# Nanobody design against a bacterial response regulatory domain-containing protein

Target, a bacterial response regulatory domain-containing protein: MSKIYTVLLVDDDPDYLFHVAFYLRKAGFEVIAVESQAEAEQVIAKMKPDIAIFDLMMESDDSGFILCYKLKRKYPEVPVILATAVSRETGITFGLSGGQDRDWIRADLYLEKGVRPEQMELEIRKLLKI

Starting nanobody, numbered sequentially along the chain: QVQLVESGGGSVQAGGSLRLSCAASGNTSSIKTMGWFRQGPGKEREGVASILPSIDVTYYTDSVKGRFTISQDNAKNTIYLQMNSLKPEDTAMYFCAGSRYRTLSHWPPEEVDYWGRGTQVTVSS

The two are predicted to dock like this:
């Protein structure tokens, strides 16, 4: 049997979360859908997803960056998509501010949240090489 | 198909404790998320706590954090809700819920695939 890939989908907008999860599940993915940085960290502590999609701004302006950093520290090989609601977020810096350490782990892809679910699926498959 | 049967409801004074149980039967392998909703008099049904049984990850609504604990016994296909430090505003009909999908938080009631019949919890001051 072919492998079923698990997507960790994190977004504090319940309608977006439901819509994207529904489409990806129809496309054959297992989806763990959670609404907060804290819940996502629980999942990361307990299991390794095949790919993660983090809303860039949730509890704070840098929630998606923090999740990307934490996931990549634990599972460097897992691809991460950061989703953004507005185009003005293009060109944002991915460094942790105020620290002596400037090592950011970069997301694999940045997508606007308004993209069609079909495009999201295609990008997921590209990153998973399937 | 899938049946969810709640038990453990009752009356208790404020500050007291109750433990609810929900046993699942039928095609239980289809259930990926389980949890509890409640509905107080004249109010909308709201999510209380949920669990992803496969990885033992839990969610709680803010009003119950620190007071309620969801847990499971997978051998019995049963989840529990330990309710401590109960308040009169916790008075409600409590419903066990199940989903075929792994969605931990903010279930709209419309996305629940399986409902129990409910068990009443009444907290008197």
């Amino acid at each position: 049997m072919s492998k079923i890939y698990t997507v960790l989908l994190v977004d504090d907008d319940p309608d977006y979360l439901f819509h994207v999860a529904f489409y990806l599940r129809k496309a054959g993915f297992e989806v763990i859908a959670v609404e907060s940085q804290a819940e996502a960290e629980q999942v990361i502590a307990k299991m390794k997803p095949d790919i993660a999609i983090f809303d860039l701004m949730m509890e704070s302006d840098d929630s998606g960056f923090i999740l990307c950093y934490k996931l990549k520290r634990k599972y460097p090989e897992v691809p991460v998509i950061l989703a953004t609601a507005v185009s003005r977020e293009t060109g944002i810096t991915f460094g942790l501010s105020g620290g002596q350490d400037r090592d950011w782990i970069r997301a694999d892809l940045y997508l606007e949240k308004g993209v069609r679910p079909e495009q999201m699926e295609l990008e997921i498959r590209k990153l998973l090489k399937i | 198909q899938v049946q969810l049967v709640e038990s453990g409801g009752g009356s208790v004074q404020a500050g007291g404790s109750l433990r609810l149980s929900c046993a699942a039967s039928g095609n239980t392998s289809s259930i990926k998320t389980m949890g509890w909703f409640r509905q107080g008099p004249g109010k909308e049904r709201e999510g209380v706590a949920s669990i992803l049984p496969s990885i033992d990850v839990t969610y709680y609504t803010d009003s119950v954090k620190g007071r309620f604990t969801i847990s499971q016994d997978n051998a019995k296909n049963t989840i529990y809700l330990q309710m401590n430090s109960l308040k009169p505003e916790d008075t409600a009909m409590y419903f066990c819920a199940g989903s075929r999908y792994r969605t931990l938080s903010h279930w709209p009631p419309e996305e629940v695939d399986y409902w129990g019949r409910g068990t009443q919890v009444t907290v008197s001051s």

All structures and binding changes described here were predicted by computation, and none was observed experimentally.

## Y101->F

The first design, Y101->F in the nanobody's CDR3, was predicted to bind worse than the starting sequence. Y101 had rested against the target's R25. Phenylalanine kept the ring and removed only the hydroxyl, but the variant could not be placed reliably on the target, leaving no contacts to explain the loss.

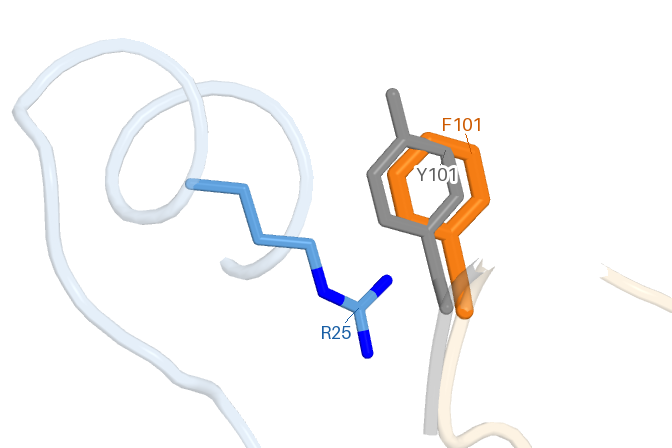
Y101->F beside the target's R25, with the old side chain in gray, the new one in orange and the target in blue. Throughout, dashed lines are the polar contacts of just the one model drawn; the discussion ignores those that don't recur across predictions.

## R102->K

R102->K came out ahead in the prediction and became the incumbent. In CDR3, R102 had packed against the target's I32, while its backbone hydrogen-bonded to target R25 and to the backbone of the strand residue A33. Lysine preserved all of this and added contact with the target's E30. Both side chains are positive, so the gain may have come from the slimmer lysine fitting better beside that acidic residue.

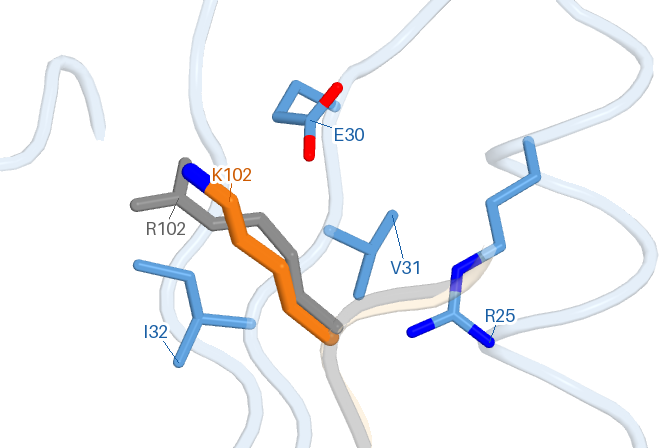
R102->K with target residues R25, E30, V31 and I32.

## Y101->M

The calculation strongly disfavored Y101->M. A flexible thioether chain replaced the ring that had lain against the target's R25, and no dependable binding arrangement emerged. A flat ring may be a better partner for arginine, although the new contacts could not be examined to support that idea.

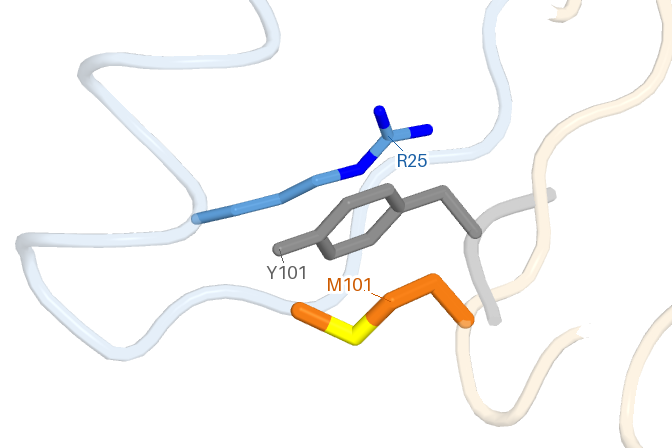
Y101->M next to the target's R25.

## Y59->F

Y59->F, in CDR2, scored below the incumbent. Phenylalanine packed against the target's helical E39 as tyrosine had. Nearby, the binder's I55 gained contact with target K46, but the backbone of binder T58 lost its hydrogen bond to target Q42. Removing the hydroxyl may have shifted how CDR2 sat along the helix.

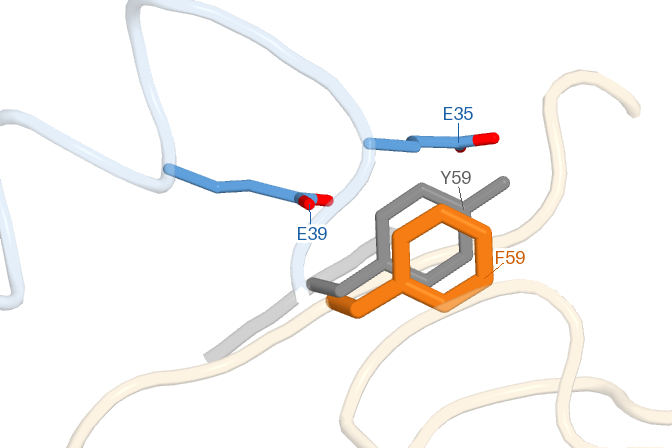
Y59->F with the target's E35 and E39.

## Y101->N/K102->Q

The paired change Y101->N/K102->Q came out behind in the prediction. N101 still touched the target's R25. Q102 kept the packing with target I32 and the backbone bond to A33, but lost lysine's contact with E30 and the backbone bond to R25. Those losses offered a plausible explanation, though the cost could not be assigned to either change alone.

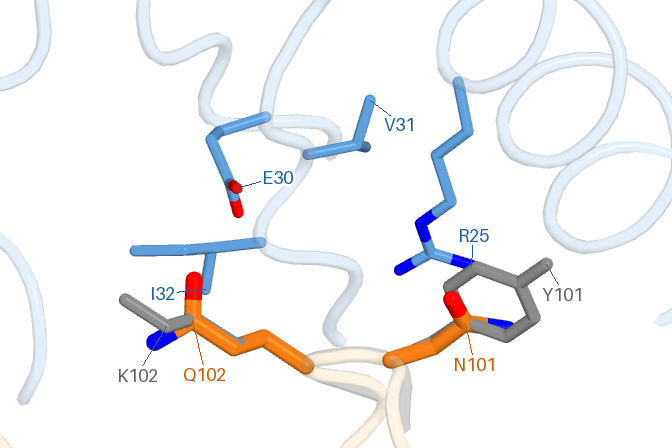
Y101->N/K102->Q among target residues R25, E30, V31 and I32.

## Y101->F alongside K102

Made again, this time with lysine at binder position 102, Y101->F scored about level with the incumbent and was not kept. The phenyl ring lay against the target's R25 just as tyrosine had. The hydroxyl appeared dispensable here, even though removing it had hurt the starting design. The predicted effect of a change could therefore depend on its neighbor.

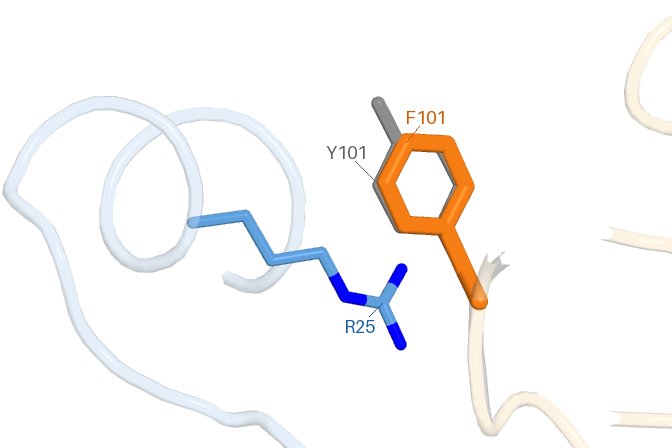
Y101->F shown with the target's R25.

## L104->R

L104->R was predicted to bind far worse. In CDR3, L104 had paired its backbone with that of the target's A33 and packed against target V34 and E39. The arginine variant yielded no trustworthy complex. A long, charged side chain probably suited this spot less well than compact, nonpolar leucine, despite the acidic residue nearby.

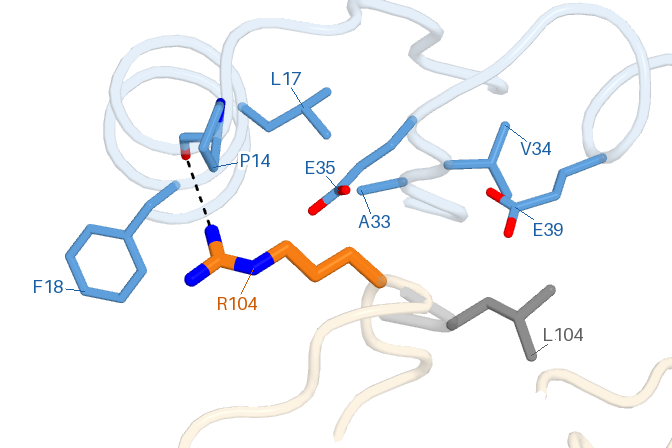
L104->R with target residues P14, L17, F18, A33, V34, E35 and E39.

## T58->V

T58->V made essentially no difference to the prediction, so threonine stayed. This CDR2 position hydrogen-bonded to the target's Q42 through its backbone both before and after. Valine has nearly the shape of threonine, with a methyl in place of the hydroxyl, which likely explains why a main-chain contact was undisturbed.

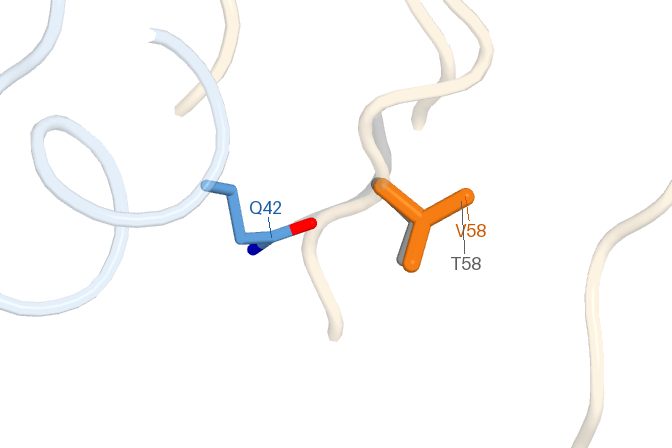
T58->V beside the target's Q42.

## K102->I

With K102->I, the design fell far behind the incumbent in the prediction. Lysine had lain against the target's E30 and I32, with backbone bonds to R25 and A33, whereas the variant's position on the target was uncertain. Isoleucine is shorter and branches next to the main chain, where it may have crowded the pairing with the target strand.

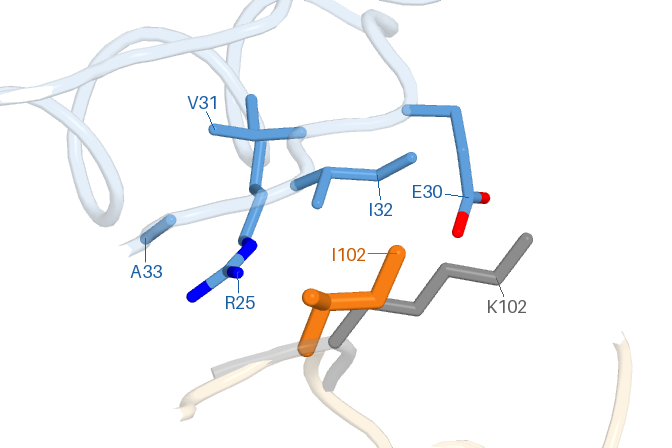
K102->I laid onto the earlier design's pose, with target residues R25, E30, V31, I32 and A33.

## K102->S/E111->D

K102->S/E111->D, which shortened two CDR3 side chains, was disfavored by the calculation. S102 retained the backbone bonds to the target's R25 and A33 and the contact with I32, but no longer reached E30. D111 touched target F18 as glutamate had. In CDR2, I55 lost a backbone hydrogen bond to target K46. Neither change was made alone, so their shares of the loss remained unknown.

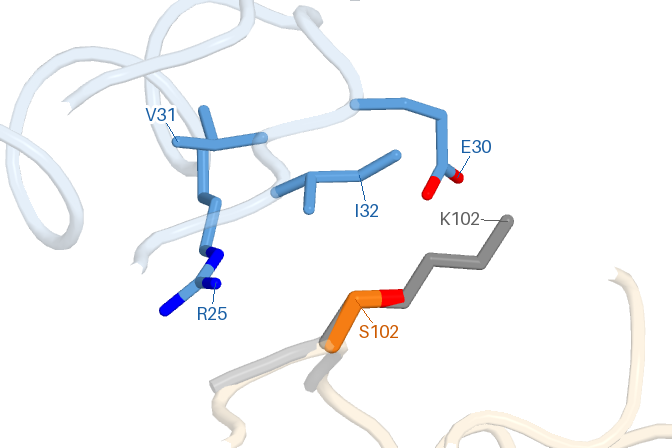
K102->S with the target's R25, E30, V31 and I32.

## W107->I

W107->I was predicted to bind better and joined R102->K in the incumbent. Neither tryptophan nor isoleucine made a lasting contact with the target from this CDR3 position. Elsewhere, the binder's E111 gained a salt bridge with target R25, while the backbone of binder K102 gave up its bond to that arginine. The benefit was presumably indirect, with the smaller residue letting the loop settle so that opposite charges could meet.

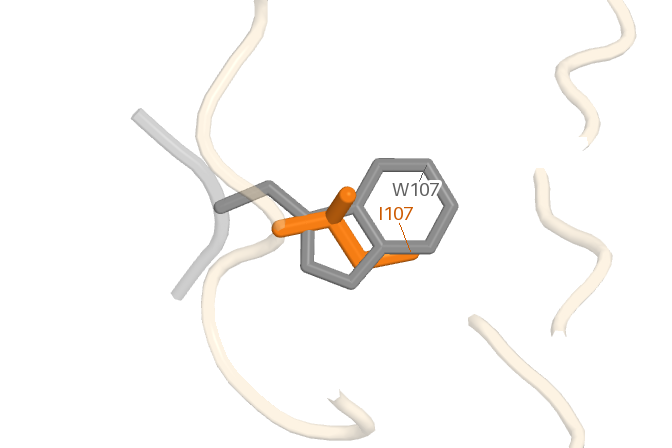
W107->I, with no target residue near enough to be drawn.

## L104->H

L104->H scored far below the new incumbent. Leucine had still been packing against the target's V34 and E39 and bonding to the A33 backbone, but histidine left the complex without a well-defined arrangement. Together with the arginine result, this suggested that the site favored an aliphatic side chain over polar ones of a different shape.

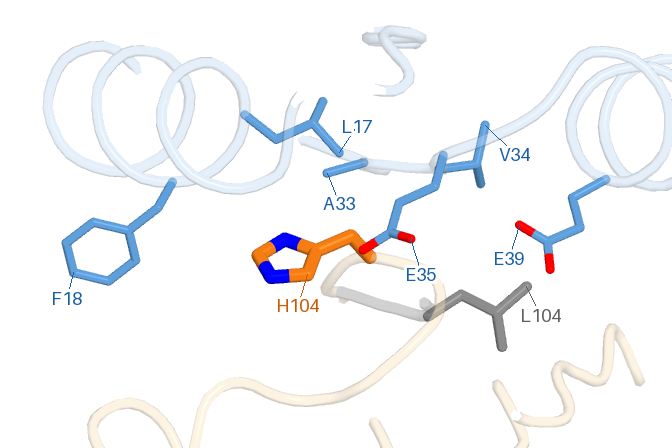
L104->H among target residues L17, F18, A33, V34, E35 and E39.

## K102->P

Predicted binding was much worse with K102->P. Proline kept the contact with the target's I32 and the backbone bond to A33, but lost both the packing and the salt bridge that lysine now made with E30. The binder's H106 also stopped packing against target E35. Beyond its short reach, proline restricts the backbone and may have strained this stretch of CDR3.

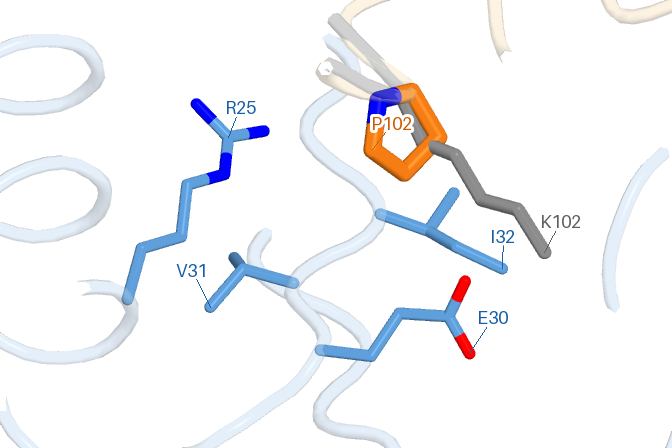
K102->P with target residues R25, E30, V31 and I32.

## K102->M

K102->M came out roughly even in the prediction, and lysine was retained. Methionine lost the interactions with the target's E30, kept those with I32 and A33, and restored the backbone bond to R25. The binder's L104 and H106 gained backbone hydrogen bonds to target E35. Meanwhile, binder S105 lost its bonds to target E35 and E39, and binder I55 its bond to target K46.

A positive charge was thus not essential at position 102. A long, unbranched chain seemed to serve about as well, perhaps helped by the rearranged hydrogen bonds.

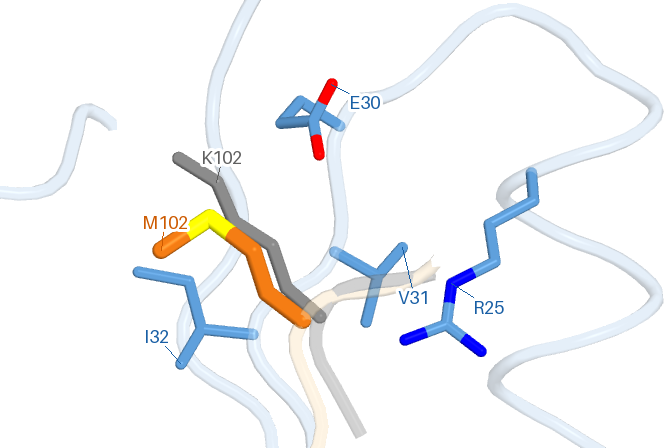
K102->M beside the target's R25, E30, V31 and I32.

## K102->Y

The calculation heavily disfavored K102->Y. Lysine had fitted along the target's E30, I32 and A33, but no credible placement was found with tyrosine. A broad, rigid ring was probably hard to accommodate where the flexible chains of lysine and methionine had lain.

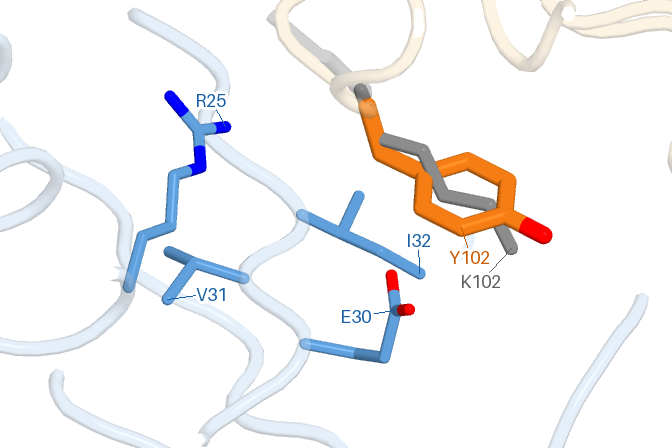
K102->Y with the target's R25, E30, V31 and I32.

## I55->E

I55->E in CDR2 was predicted to bind worse than the incumbent. Isoleucine had packed against the target's V43 and M47 and made a backbone bond to K46. Glutamate kept only M47 among these and added target I32. A new salt bridge from binder D56 to target K46 and a backbone bond from binder K102 to target R25 did not make up the difference. Placing a carboxylate among nonpolar side chains likely carried a cost, because it must shed water to sit there.

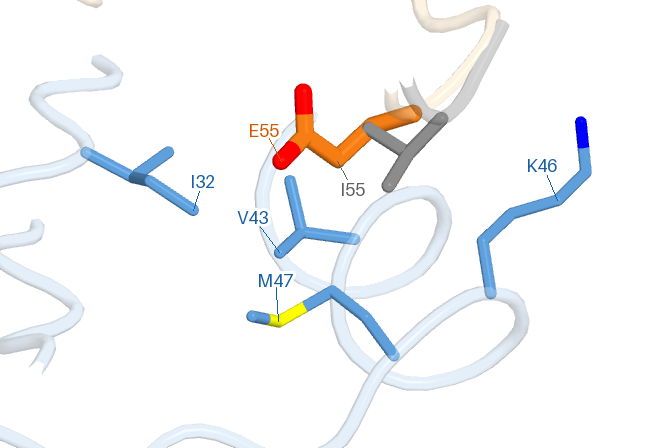
I55->E with target residues I32, V43, K46 and M47.

## P53->T/S54->D

P53->T/S54->D was favored by the calculation, and both changes passed into the incumbent. Neither CDR2 position held a consistent target contact before or after, so the contacts did not explain the gain. Replacing proline might have relaxed the loop, or aspartate might have altered its electrostatics, but the two effects were never separated.

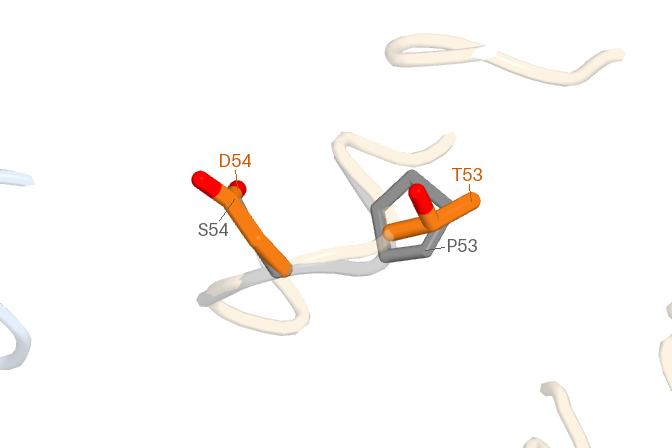
P53->T/S54->D, with no target residue close enough to appear.

## Y59->I

Y59->I came out far behind in the prediction. Tyrosine had spanned the target's E35 and E39, whereas isoleucine touched only E39. The binder's L104 and S105 also lost their contacts with target E39, and binder I55 lost its backbone bond to target K46. Since phenylalanine had also been disfavored, both the ring and the hydroxyl may have helped seat CDR2 and CDR3 together.

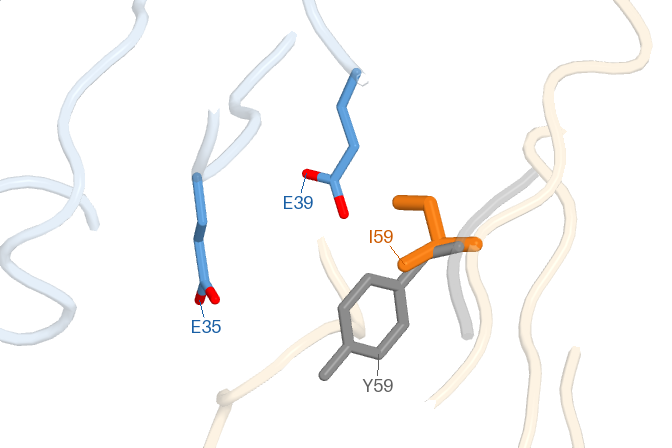
Y59->I beside the target's E35 and E39.

## P53->T/S54->D/R102->K/W107->I

The best design overall carried P53->T/S54->D/R102->K/W107->I. It was predicted to bind far better than the starting nanobody, and its interface was modelled with confidence. Of the changed residues, only K102 steadily touched the target.

Final sequence: QVQLVESGGGSVQAGGSLRLSCAASGNTSSIKTMGWFRQGPGKEREGVASILTDIDVTYYTDSVKGRFTISQDNAKNTIYLQMNSLKPEDTAMYFCAGSRYKTLSHIPPEEVDYWGRGTQVTVSS

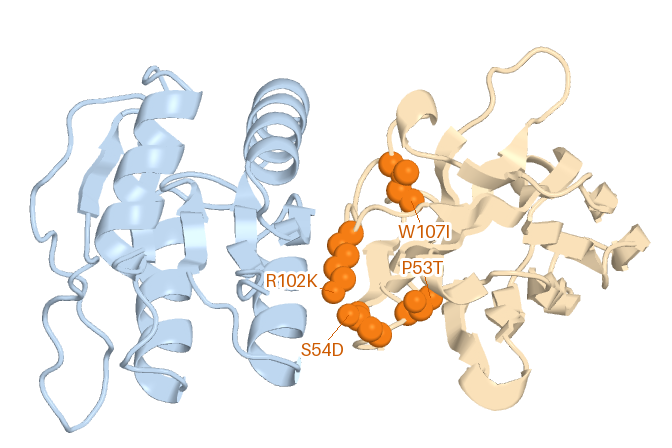
The final complex, with the target in pale blue, the binder in pale orange and the side chains that differ from the start as orange spheres.

## What the predictions favored against this target

The predictions favored a CDR3 laid along the target's strand, with the backbones of binder positions 102 and 104 bonded to target A33. Position 102 did best with a slim, long, unbranched side chain, either lysine reaching target E30 or methionine, and position 104 did best with leucine. The binder's S105 and H106, never varied, supplied hydrogen bonds to the acidic patch of target E35 and E39. Target R25 was met by binder T103, E111 and a ring at 101, where phenylalanine matched tyrosine only once K102 was present.

CDR2 residues 55 to 59 covered the target's E39, Q42, V43, K46 and M47. Here the calculation preferred nonpolar isoleucine at binder position 55 and tyrosine at 59, while 58 bonded through its backbone and tolerated valine. Loop positions outside the contact surface also mattered, with gains from isoleucine at 107 and from T53 together with D54.

The predictions argued against isoleucine, proline or tyrosine at binder position 102, arginine or histidine at 104, methionine at 101 and isoleucine at 59. Less severely, they disfavored glutamate at 55 and removal of the Y59 hydroxyl.